Engineer: The target is an NAD-dependent protein deacetylase: MGLAEEARRLARLLAGSRYAVAFTGAGVSTESGIPDFRGPQGLWRRVDPEVFSIEYFMEDPLGVWRLFAELFAGFRGARPNPAHHALARMEELGVVKTVITQNIDGLHQAAGSRRVIELHGSLRWARCTRCGHRVPLEEALREVEEGRLPRCPRCGGVLKPDAVFFGEPLPDDALREAYREAGRADLVLVVGSSLTVYPAALIPEYAARRGARLAIINLEPTSLDSLAVFVSRRRAGEILPAAARELEAMMGAR

The starting design is a 63-residue minibinder: NDDGDLANEDIDEAVKRSRKYYDHAGVTLGQSIIRLLEANKDGDPDNKKAYEKLKKHVKKYRR

Modelled complex:
């Protein structure tokens, strides 16, 4: 099936929906650039995967923050790609109501999506481990640059990057909101997720069990392909802009 | 609304199901770091070793 034909089919599904929700994973950001990154000057020779656990963070929070400071320049250089912009456009047209994302890169927001549920947190923020108050990540990184452990301006508690670490539960409010949106959906558009990271992958399953149609755009097979009314193996940055253009034409004729 | 009460109970049960899973959400942070390391692994054996180690660790949490 050609790109234009697939894009029209997807656009028809979207135009026919009453409440469409996008569910995205790392694959939606594959085409976003990563700037040149030299690494943390030898810190990586000591990297144990345990440094990304909540237990390790609480034992050596400044050490983990220093590693994040080295990584942040790389994350900051990533820019939204045409897939992110297409989803934001579909929201602007009133068709996609919410983006539920596994991603922590903030690129949906950077592309203009207004309603984004971040199941795994976000590298846009630091969050107090004591009271939950958030500050921009860059504010916390300035403290690290000056050799200080970032602390909450409200209560003095230790700040942590607001991405979910190994051993950390998903944010309860985000998880509940995601299920609420999935329960309203009559169409879930899965983009760039093989649906292998739990519990997040339960969200599209929940929607399907409640009668939502699934449309899946992923380079690799997913566990839900057999339930989907539409499956594409195209790059998200290829098919989503084409579908958004078709959808815009359909909405203009209304 | 009766539908609202039932929806809240269904959501509570879905959240409870979610909590039964081993917490694999840190995989997203790990994958983001892997993407950075992959782009920059050449020329520094320590970066390459870190990349391979983290990649193996993250793989244990994918289903």
């Amino acid at each position: 099936m050609g790109l234009a034909e697939e894009a029209r089919r997807l656009a028809r599904l979207l135009a026919g929906s009453r409440y469409a929700v996008a569910f995205t994973g790392a694959g939606v950001s594959t085409e976003s650039g990563i700037p040149d990154f030299r690494g943390p000057q030898g810190l990586w020779r000591r990297v144990d995967p345990e440094v990304f656990s909540i237990e390790y963070f609480m034992e050596d929070p400044l050490g983990v923050w220093r590693l994040f400071a080295e990584l942040f320049a790389g994350f900051r250089g990533a820019r939204p790609n045409p897939a992110h912009h297409a989803l934001a456009r579909m929201e602007e047209l009133g068709v996609v109501k919410t983006v539920i994302t596994q991603n922590i890169d903030g690129l949906h927001q950077a592309a203009g999506s207004r309603r984004v549920i971040e199941l795994h947190g976000s590298l846009r923020w630091a969050r107090c481990t004591r009271c939950g108050h958030r500050v921009p990540l860059e504010e916390a990184l300035r403290e690290v640059e000056e050799g200080r452990l970032p602390r909450c301006p409200r209560c003095g508690g230790v700040l942590k990057p607001d991405a979910v670490f190994f051993g950390e539960p998903l944010p309860d409010d985000a998880l509940r909101e995601a299920y609420r949106e999935a329960g309203r959906a009559d169409l879930v558009l899965v983009v760039g997720s093989s649906l292998t990271v739990y519990p997040a992958a339960l969200i599209p399953e929940y929607a399907a069990r409640r009668g939502a149609r699934l449309a899946i755009i992923n380079l690799e097979p997913t566990s839900l392909d057999s339930l989907a009314v539409f499956v594409s193996r195209r790059r998200a940055g290829e098919i989503l802009p084409a579908a958004a253009r078709e959808l815009e034409a359909m909405m203009g004729a209304r | 609304n009766d539908d609202g009460d039932l929806a809240n109970e269904d959501i509570d049960e879905a959240v409870k199901r979610s909590r039964k899973y081993y917490d694999h959400a840190g995989v997203t942070l790990g994958q983001s770091i892997i993407r950075l390391l992959e782009a920059n692994k050449d020329g520094d054996p320590d970066n390459k070793k870190a990349y391979e180690k983290l990649k193996k660790h993250v793989k244990k949490y994918r289903r």

How does it sit?

Analyst: Its first helix runs from target Tyr179 and Tyr206, past His120, to a hydrophobic patch around Phe75. Its second helix lies against target Trp44, Pro49 and Phe166. All structures and binding effects here are computed, not measured. Each variant is compared with the parent sequence, the best design so far, and its mutations carry forward only if it improves on that.

Engineer: Could Asp46 to Glu with Arg63 to Ser weaken the interaction?

Analyst: Unlikely; predicted binding stays similar. Glutamate is one carbon longer but keeps the charge, and the salt bridge with target Arg45 persists. Binder residue 63 only grazes the target in either form.

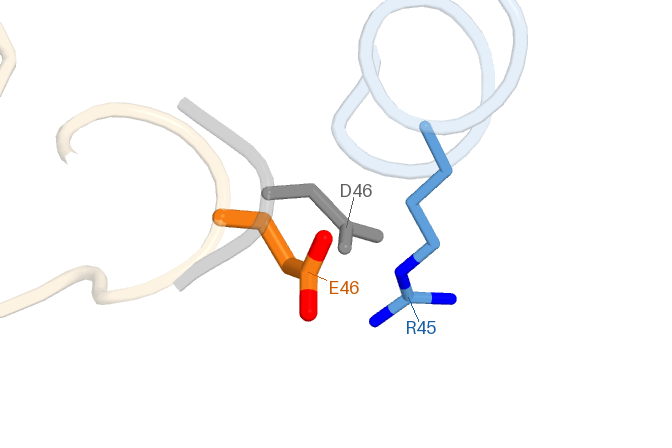
Asp46 to Glu beside target Arg45, with the old side chain gray, the new one orange and target residues blue. In every panel, a dashed line is a polar contact in that particular model; a bond that most other predictions lack is treated as absent in the text.

Engineer: My colleague thinks Tyr21 to Lys with Arg63 to Glu binds more poorly. Is that so?

Analyst: Yes, in the prediction. Binder Tyr21 rests against target Tyr198 and Leu202, and lysine probably replaces that ring poorly. The charge reversal at 63 may also matter, and the variant has no reliable pose to settle it.

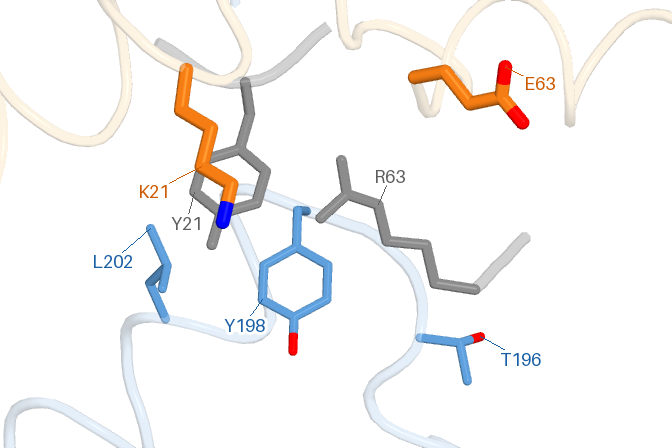
Tyr21 to Lys and Arg63 to Glu, with target Thr196, Tyr198 and Leu202.

Engineer: Is Asp12 to Trp with Ser18 to Ile expected to raise or reduce affinity?

Analyst: It is expected to reduce it sharply. Binder Asp12 pairs with target Arg176, while Ser18 fits against target Leu175 and Pro199 and hydrogen-bonds to Tyr179. The new pose is uncertain, but losing both polar interactions while adding bulk is a plausible cause.

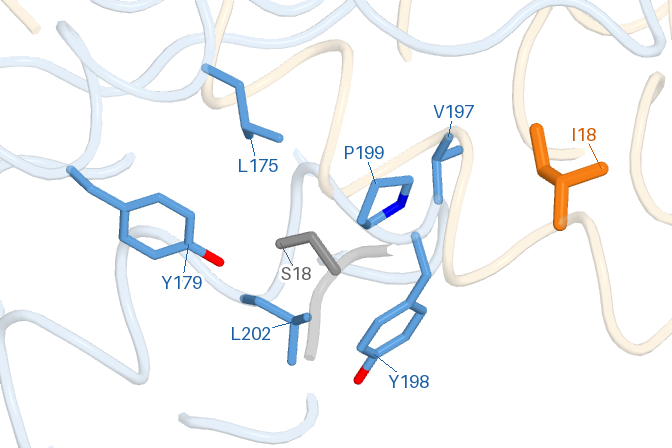
Ser18 to Ile overlaid on the parent's pose, near target Leu175, Tyr179 and Pro199.

Engineer: Does Leu36 to Gln with Lys53 to Phe make the binder less effective?

Analyst: Yes, as modelled. Binder Leu36 sits among target Phe37, Leu71, Gly74 and Phe75, where a polar amide probably fits poorly. Binder Lys53, against target Pro49, changes too, and the variant cannot be placed with confidence.

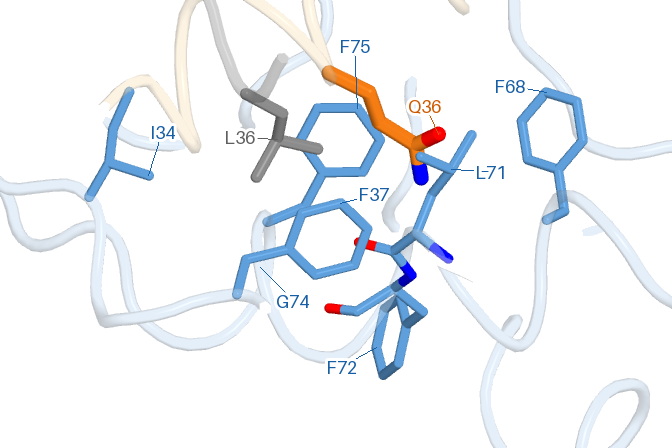
Leu36 to Gln overlaid on the parent's pose, near target Phe37, Leu71 and Phe75.

Engineer: How does Ala39 to Leu with Arg63 to Tyr compare with the parent sequence?

Analyst: Its predicted affinity is a close match. Binder Leu39 finds no lasting contact. Tyr63 settles against target Tyr198, but elsewhere binder Asp10 loses its packing against target Tyr206.

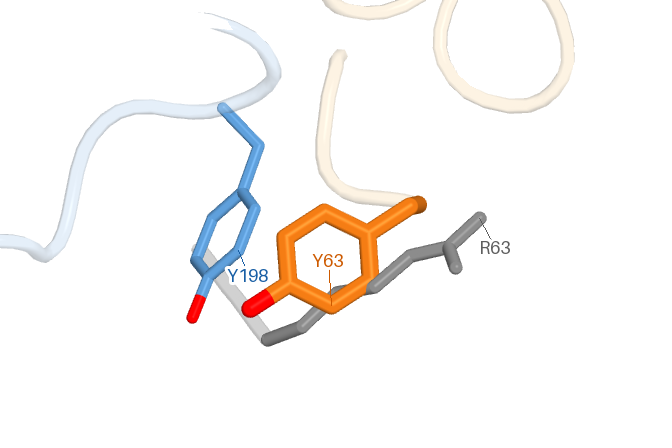
Arg63 to Tyr near target Tyr198, with the old binder overlaid on the new pose.

Engineer: Is binding enhanced by Ile11 to Glu with Thr28 to Ile?

Analyst: Yes, a large gain is predicted, and this becomes the parent sequence. Binder Thr28 hydrogen-bonds to target His120 and the Gln102 backbone. Isoleucine gives up those bonds and packs against target Gln102, Ile104, His120 and Val197, suggesting that this site rewards nonpolar bulk. Binder Glu11 trades contact with target Tyr179 for a salt bridge to Arg180, so either mutation could contribute.

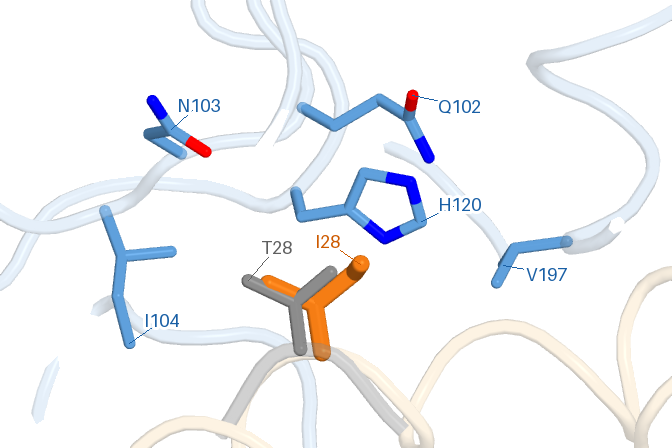
Thr28 to Ile among target Gln102, Ile104, His120 and Val197.

Engineer: Could Leu37 to Phe with His57 to Met weaken the interaction?

Analyst: Yes, it is expected to weaken it greatly. The binder's new Phe37 keeps target Trp44 and reaches Leu71 and the target's own Phe37, while Met57 adds target Glu50. Those gains don't explain the drop, though binder Ala25 loses a backbone hydrogen bond to target His120.

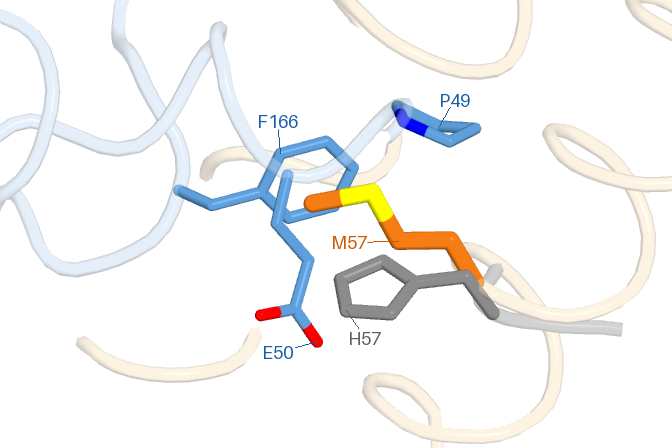
His57 to Met beside target Pro49, Glu50 and Phe166.

Engineer: My colleague suspects Ala14 to Leu with His57 to Tyr binds more poorly. Do you agree?

Analyst: Yes, predicted binding is weaker. Binder Leu14 meets the same target residues as alanine, Tyr179 and Tyr206, and Tyr57 adds target Glu50. Contacts shift around the binder's N-terminus, perhaps because leucine needs more room.

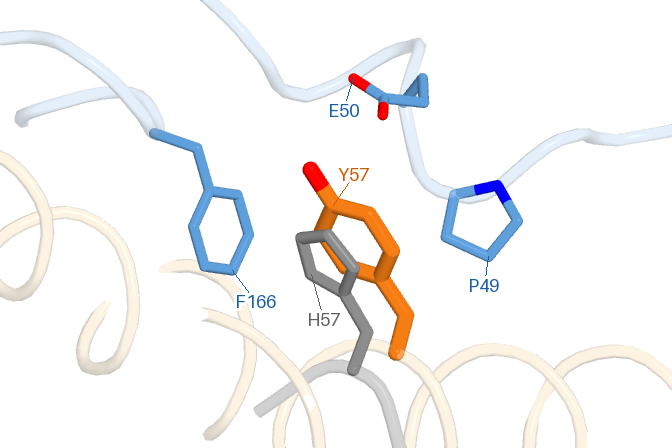
His57 to Tyr beside target Pro49, Glu50 and Phe166.

Engineer: Should Val15 to Ile with Arg17 to Lys raise or lower affinity?

Analyst: It is expected to do neither. Binder Ile15 keeps target Arg176 and Tyr179 but loses Leu175. Lys17 touches target Leu202 and avoids arginine's close approach to the like-charged target Arg209. These small changes may cancel.

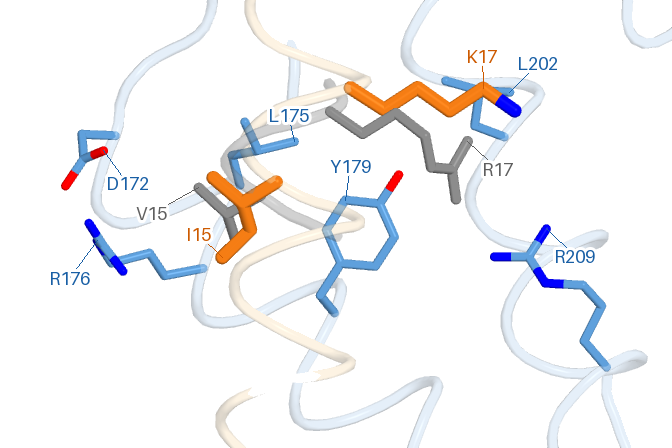
Val15 to Ile and Arg17 to Lys, with target Leu175, Arg176, Tyr179, Leu202 and Arg209.

Engineer: Does Leu29 to Ile with Tyr61 to Phe leave the binder less effective?

Analyst: Yes, by prediction. Binder residue 29 still meets target Phe52 and Phe165, and Phe61 engages target Phe166 more fully, so the contacts offer no clear explanation. Isoleucine branches nearer the backbone and may fit less well.

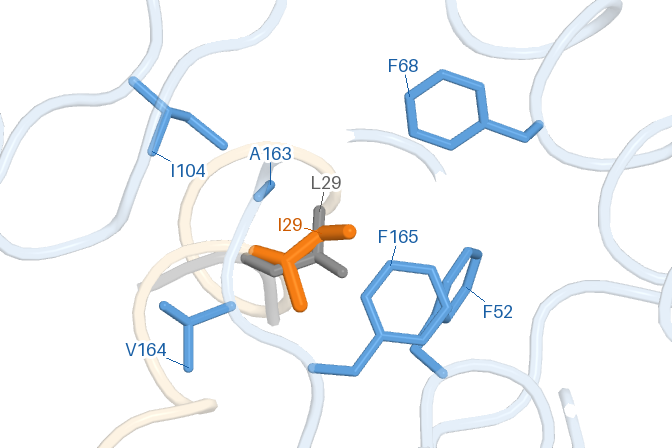
Leu29 to Ile near target Phe52 and Phe165.

Engineer: How does Ile28 to Thr with Gln31 to Ala compare with the parent sequence?

Analyst: It falls far short in computed affinity. Threonine regains its hydrogen bond to target His120 but loses packing against Gln102, Ile104 and Val197. Binder Gln31 only brushes target Val197, so position 28 is the likelier cause, consistent with the earlier gain.

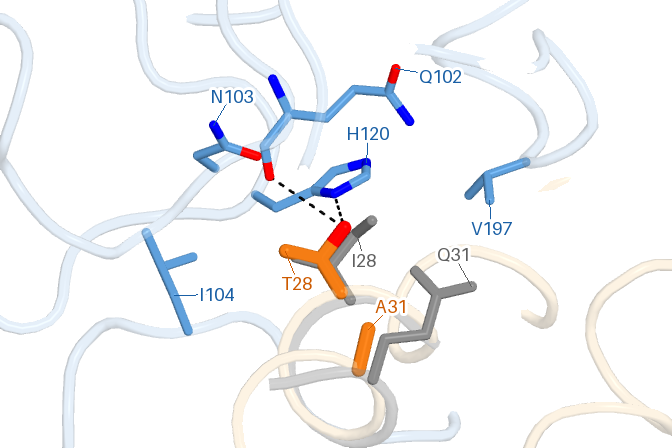
Ile28 to Thr and Gln31 to Ala, with target Gln102, Ile104, His120 and Val197.

Engineer: Does Asp12 to Ser with Ala25 to Ile enhance binding?

Analyst: No, predicted binding is greatly diminished. Serine cannot keep the salt bridge to target Arg176. Binder Ala25 lies close against target Leu170 and His120, where isoleucine may not fit. Without a dependable pose, both explanations are tentative.

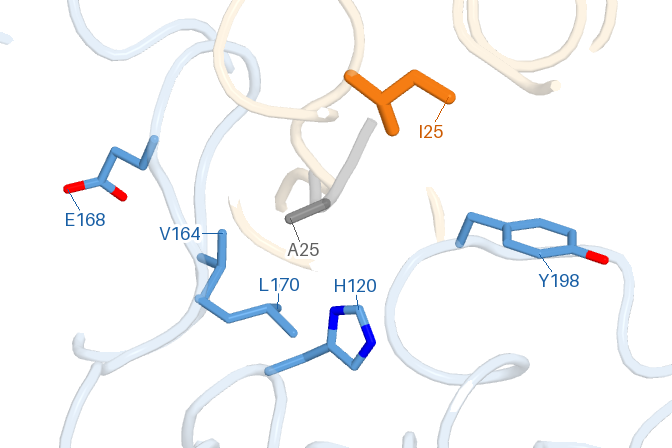
Ala25 to Ile overlaid on the parent's pose, near target His120 and Leu170.

Engineer: Could Tyr22 to Thr with Asn47 to Ala weaken the interaction?

Analyst: Unlikely; it is predicted to strengthen it, and both mutations join the parent sequence. Binder Thr22 keeps target Pro169 and adds Glu168. Ala47 loses a hydrogen bond to target Trp44 but stays against it, and binder Leu54 reaches target Phe166. The smaller side chains may let the helices settle better.

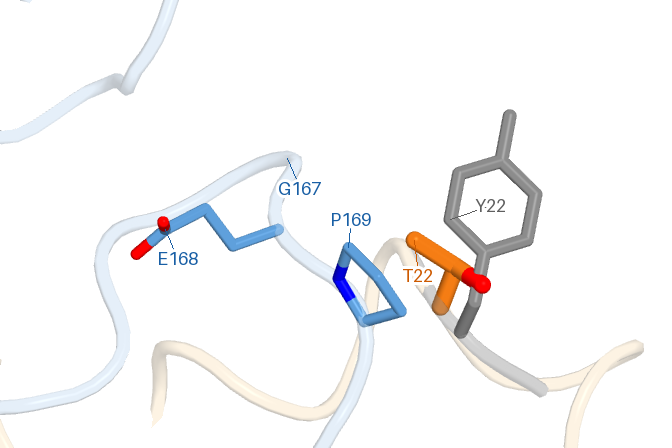
Tyr22 to Thr beside target Gly167, Glu168 and Pro169.

Engineer: Is my colleague justified in expecting poorer binding from Val27 to Phe with Leu29 to Val?

Analyst: Yes, modelled binding is far poorer. Binder residue 27 switches from target Val197 to Phe166, while Val29 still touches target Phe52 and Phe165. The bulky ring may be disruptive, or position 29 may again disfavor branching near the backbone.

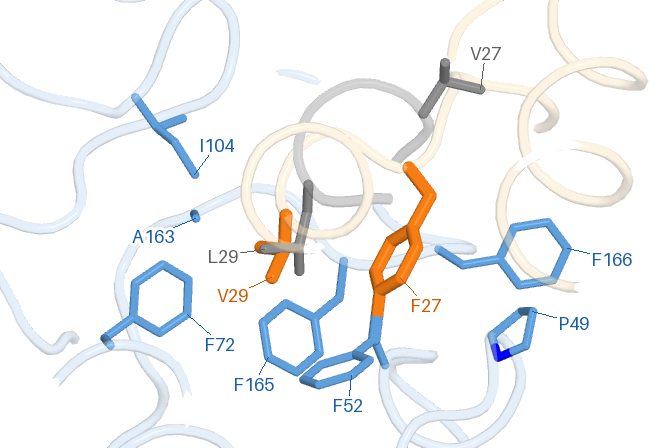
Leu29 to Val and Val27 to Phe, with target Phe52, Phe165 and Phe166.

Engineer: Would Arg19 to Trp with Gly26 to Tyr enhance or reduce affinity?

Analyst: A large reduction is expected. Tryptophan loses arginine's salt bridge to target Asp172 and its hydrogen bond to the Leu170 backbone. Binder Gly26 skims the target loop from Val164 to Phe166, which a tyrosine could crowd.

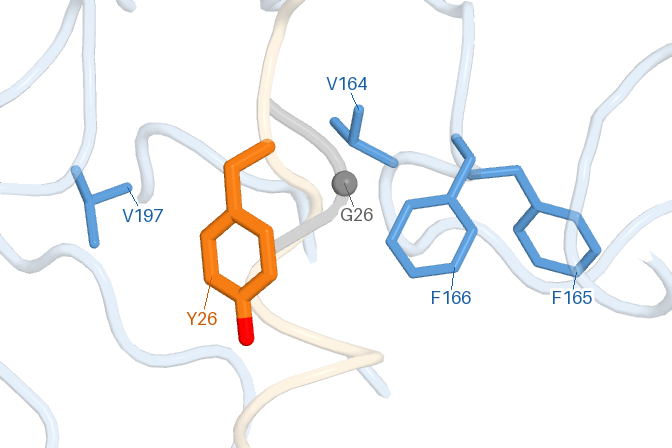
Gly26 to Tyr beside target Val164, Phe165 and Phe166.

Engineer: Does Glu11 to Ile with Arg62 to Thr make the binder less effective?

Analyst: No, it is predicted to be more effective, and becomes the parent sequence. Restored Ile11 gives up the salt bridge but lies against target Arg176, Tyr179 and Arg180, probably using the arginines' nonpolar stems. Binder Thr62 makes firmer contact with target Thr196, and binder Asp10 gains a hydrogen bond to target Tyr206. Neither mutation can be credited alone.

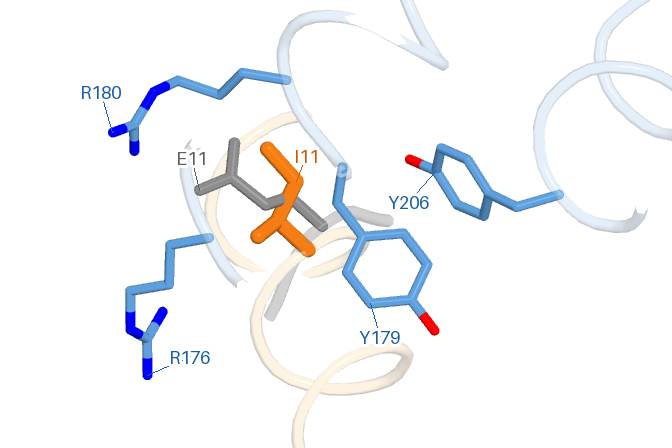
Glu11 to Ile among target Arg176, Tyr179 and Arg180.

Engineer: Where does Ala25 to Gly with Ser32 to Tyr stand against the parent sequence?

Analyst: About level in predicted affinity. Glycine loosens contact with target Leu170, while binder Tyr32 keeps target Phe75, adds Ile104 and hydrogen-bonds to Asp105. A loss may be offsetting a gain.

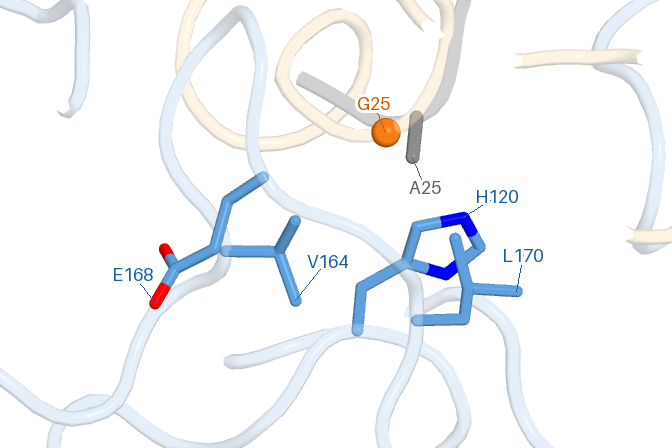
Ala25 to Gly near target His120, Val164, Glu168 and Leu170.

Engineer: Is binding enhanced by Tyr21 to Trp with His57 to Tyr?

Analyst: No, computed binding is essentially unaltered. Binder Trp21 keeps target Tyr198 and Pro199 but loses Leu202, and Tyr57 retains target Pro49 and Phe166. That tolerance hints that Leu14 was the larger problem in the earlier Tyr57 variant.

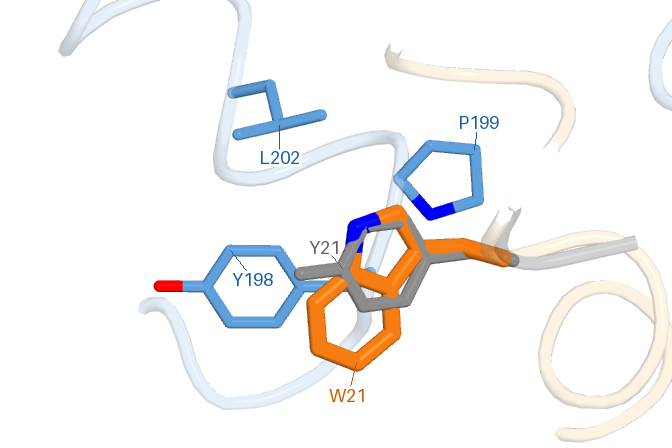
Tyr21 to Trp beside target Tyr198, Pro199 and Leu202.

Engineer: Which design is best overall?

Analyst: The one carrying Tyr22 to Thr, Thr28 to Ile, Asn47 to Ala and Arg62 to Thr. It has a confidently modelled interface and is predicted to bind far better than the start: NDDGDLANEDIDEAVKRSRKYTDHAGVILGQSIIRLLEANKDGDPDAKKAYEKLKKHVKKYTR

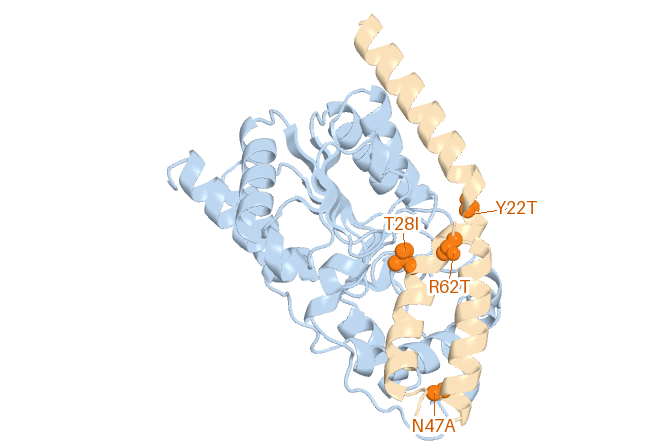
The final complex, with the target pale blue, the binder pale orange and side chains that differ from the start as orange spheres.

Engineer: What does this target want from a binder?

Analyst: Mutations came in pairs, so individual preferences are inferences. The predictions most clearly favor isoleucine at binder position 28, against target His120 and Val197. They also favor leucines at 29 and 36 against the target's phenylalanines, an aromatic ring at 21 and probably isoleucine at 11. Binder Asp12 and Arg19 supply charge partners for target Arg176 and Asp172, and Ser18 offers a hydroxyl to target Tyr179. Compact side chains appear to suit binder positions 22, 47 and 62, while 63 seems tolerant.

The predictions argue against bulk at binder positions 14, 18, 25, 26 and 27, and possibly 37, against branching near the backbone at 29, and against polar replacements at 28 or 36. Extra contacts alone do not ensure better predicted binding; the side chain also has to suit the space.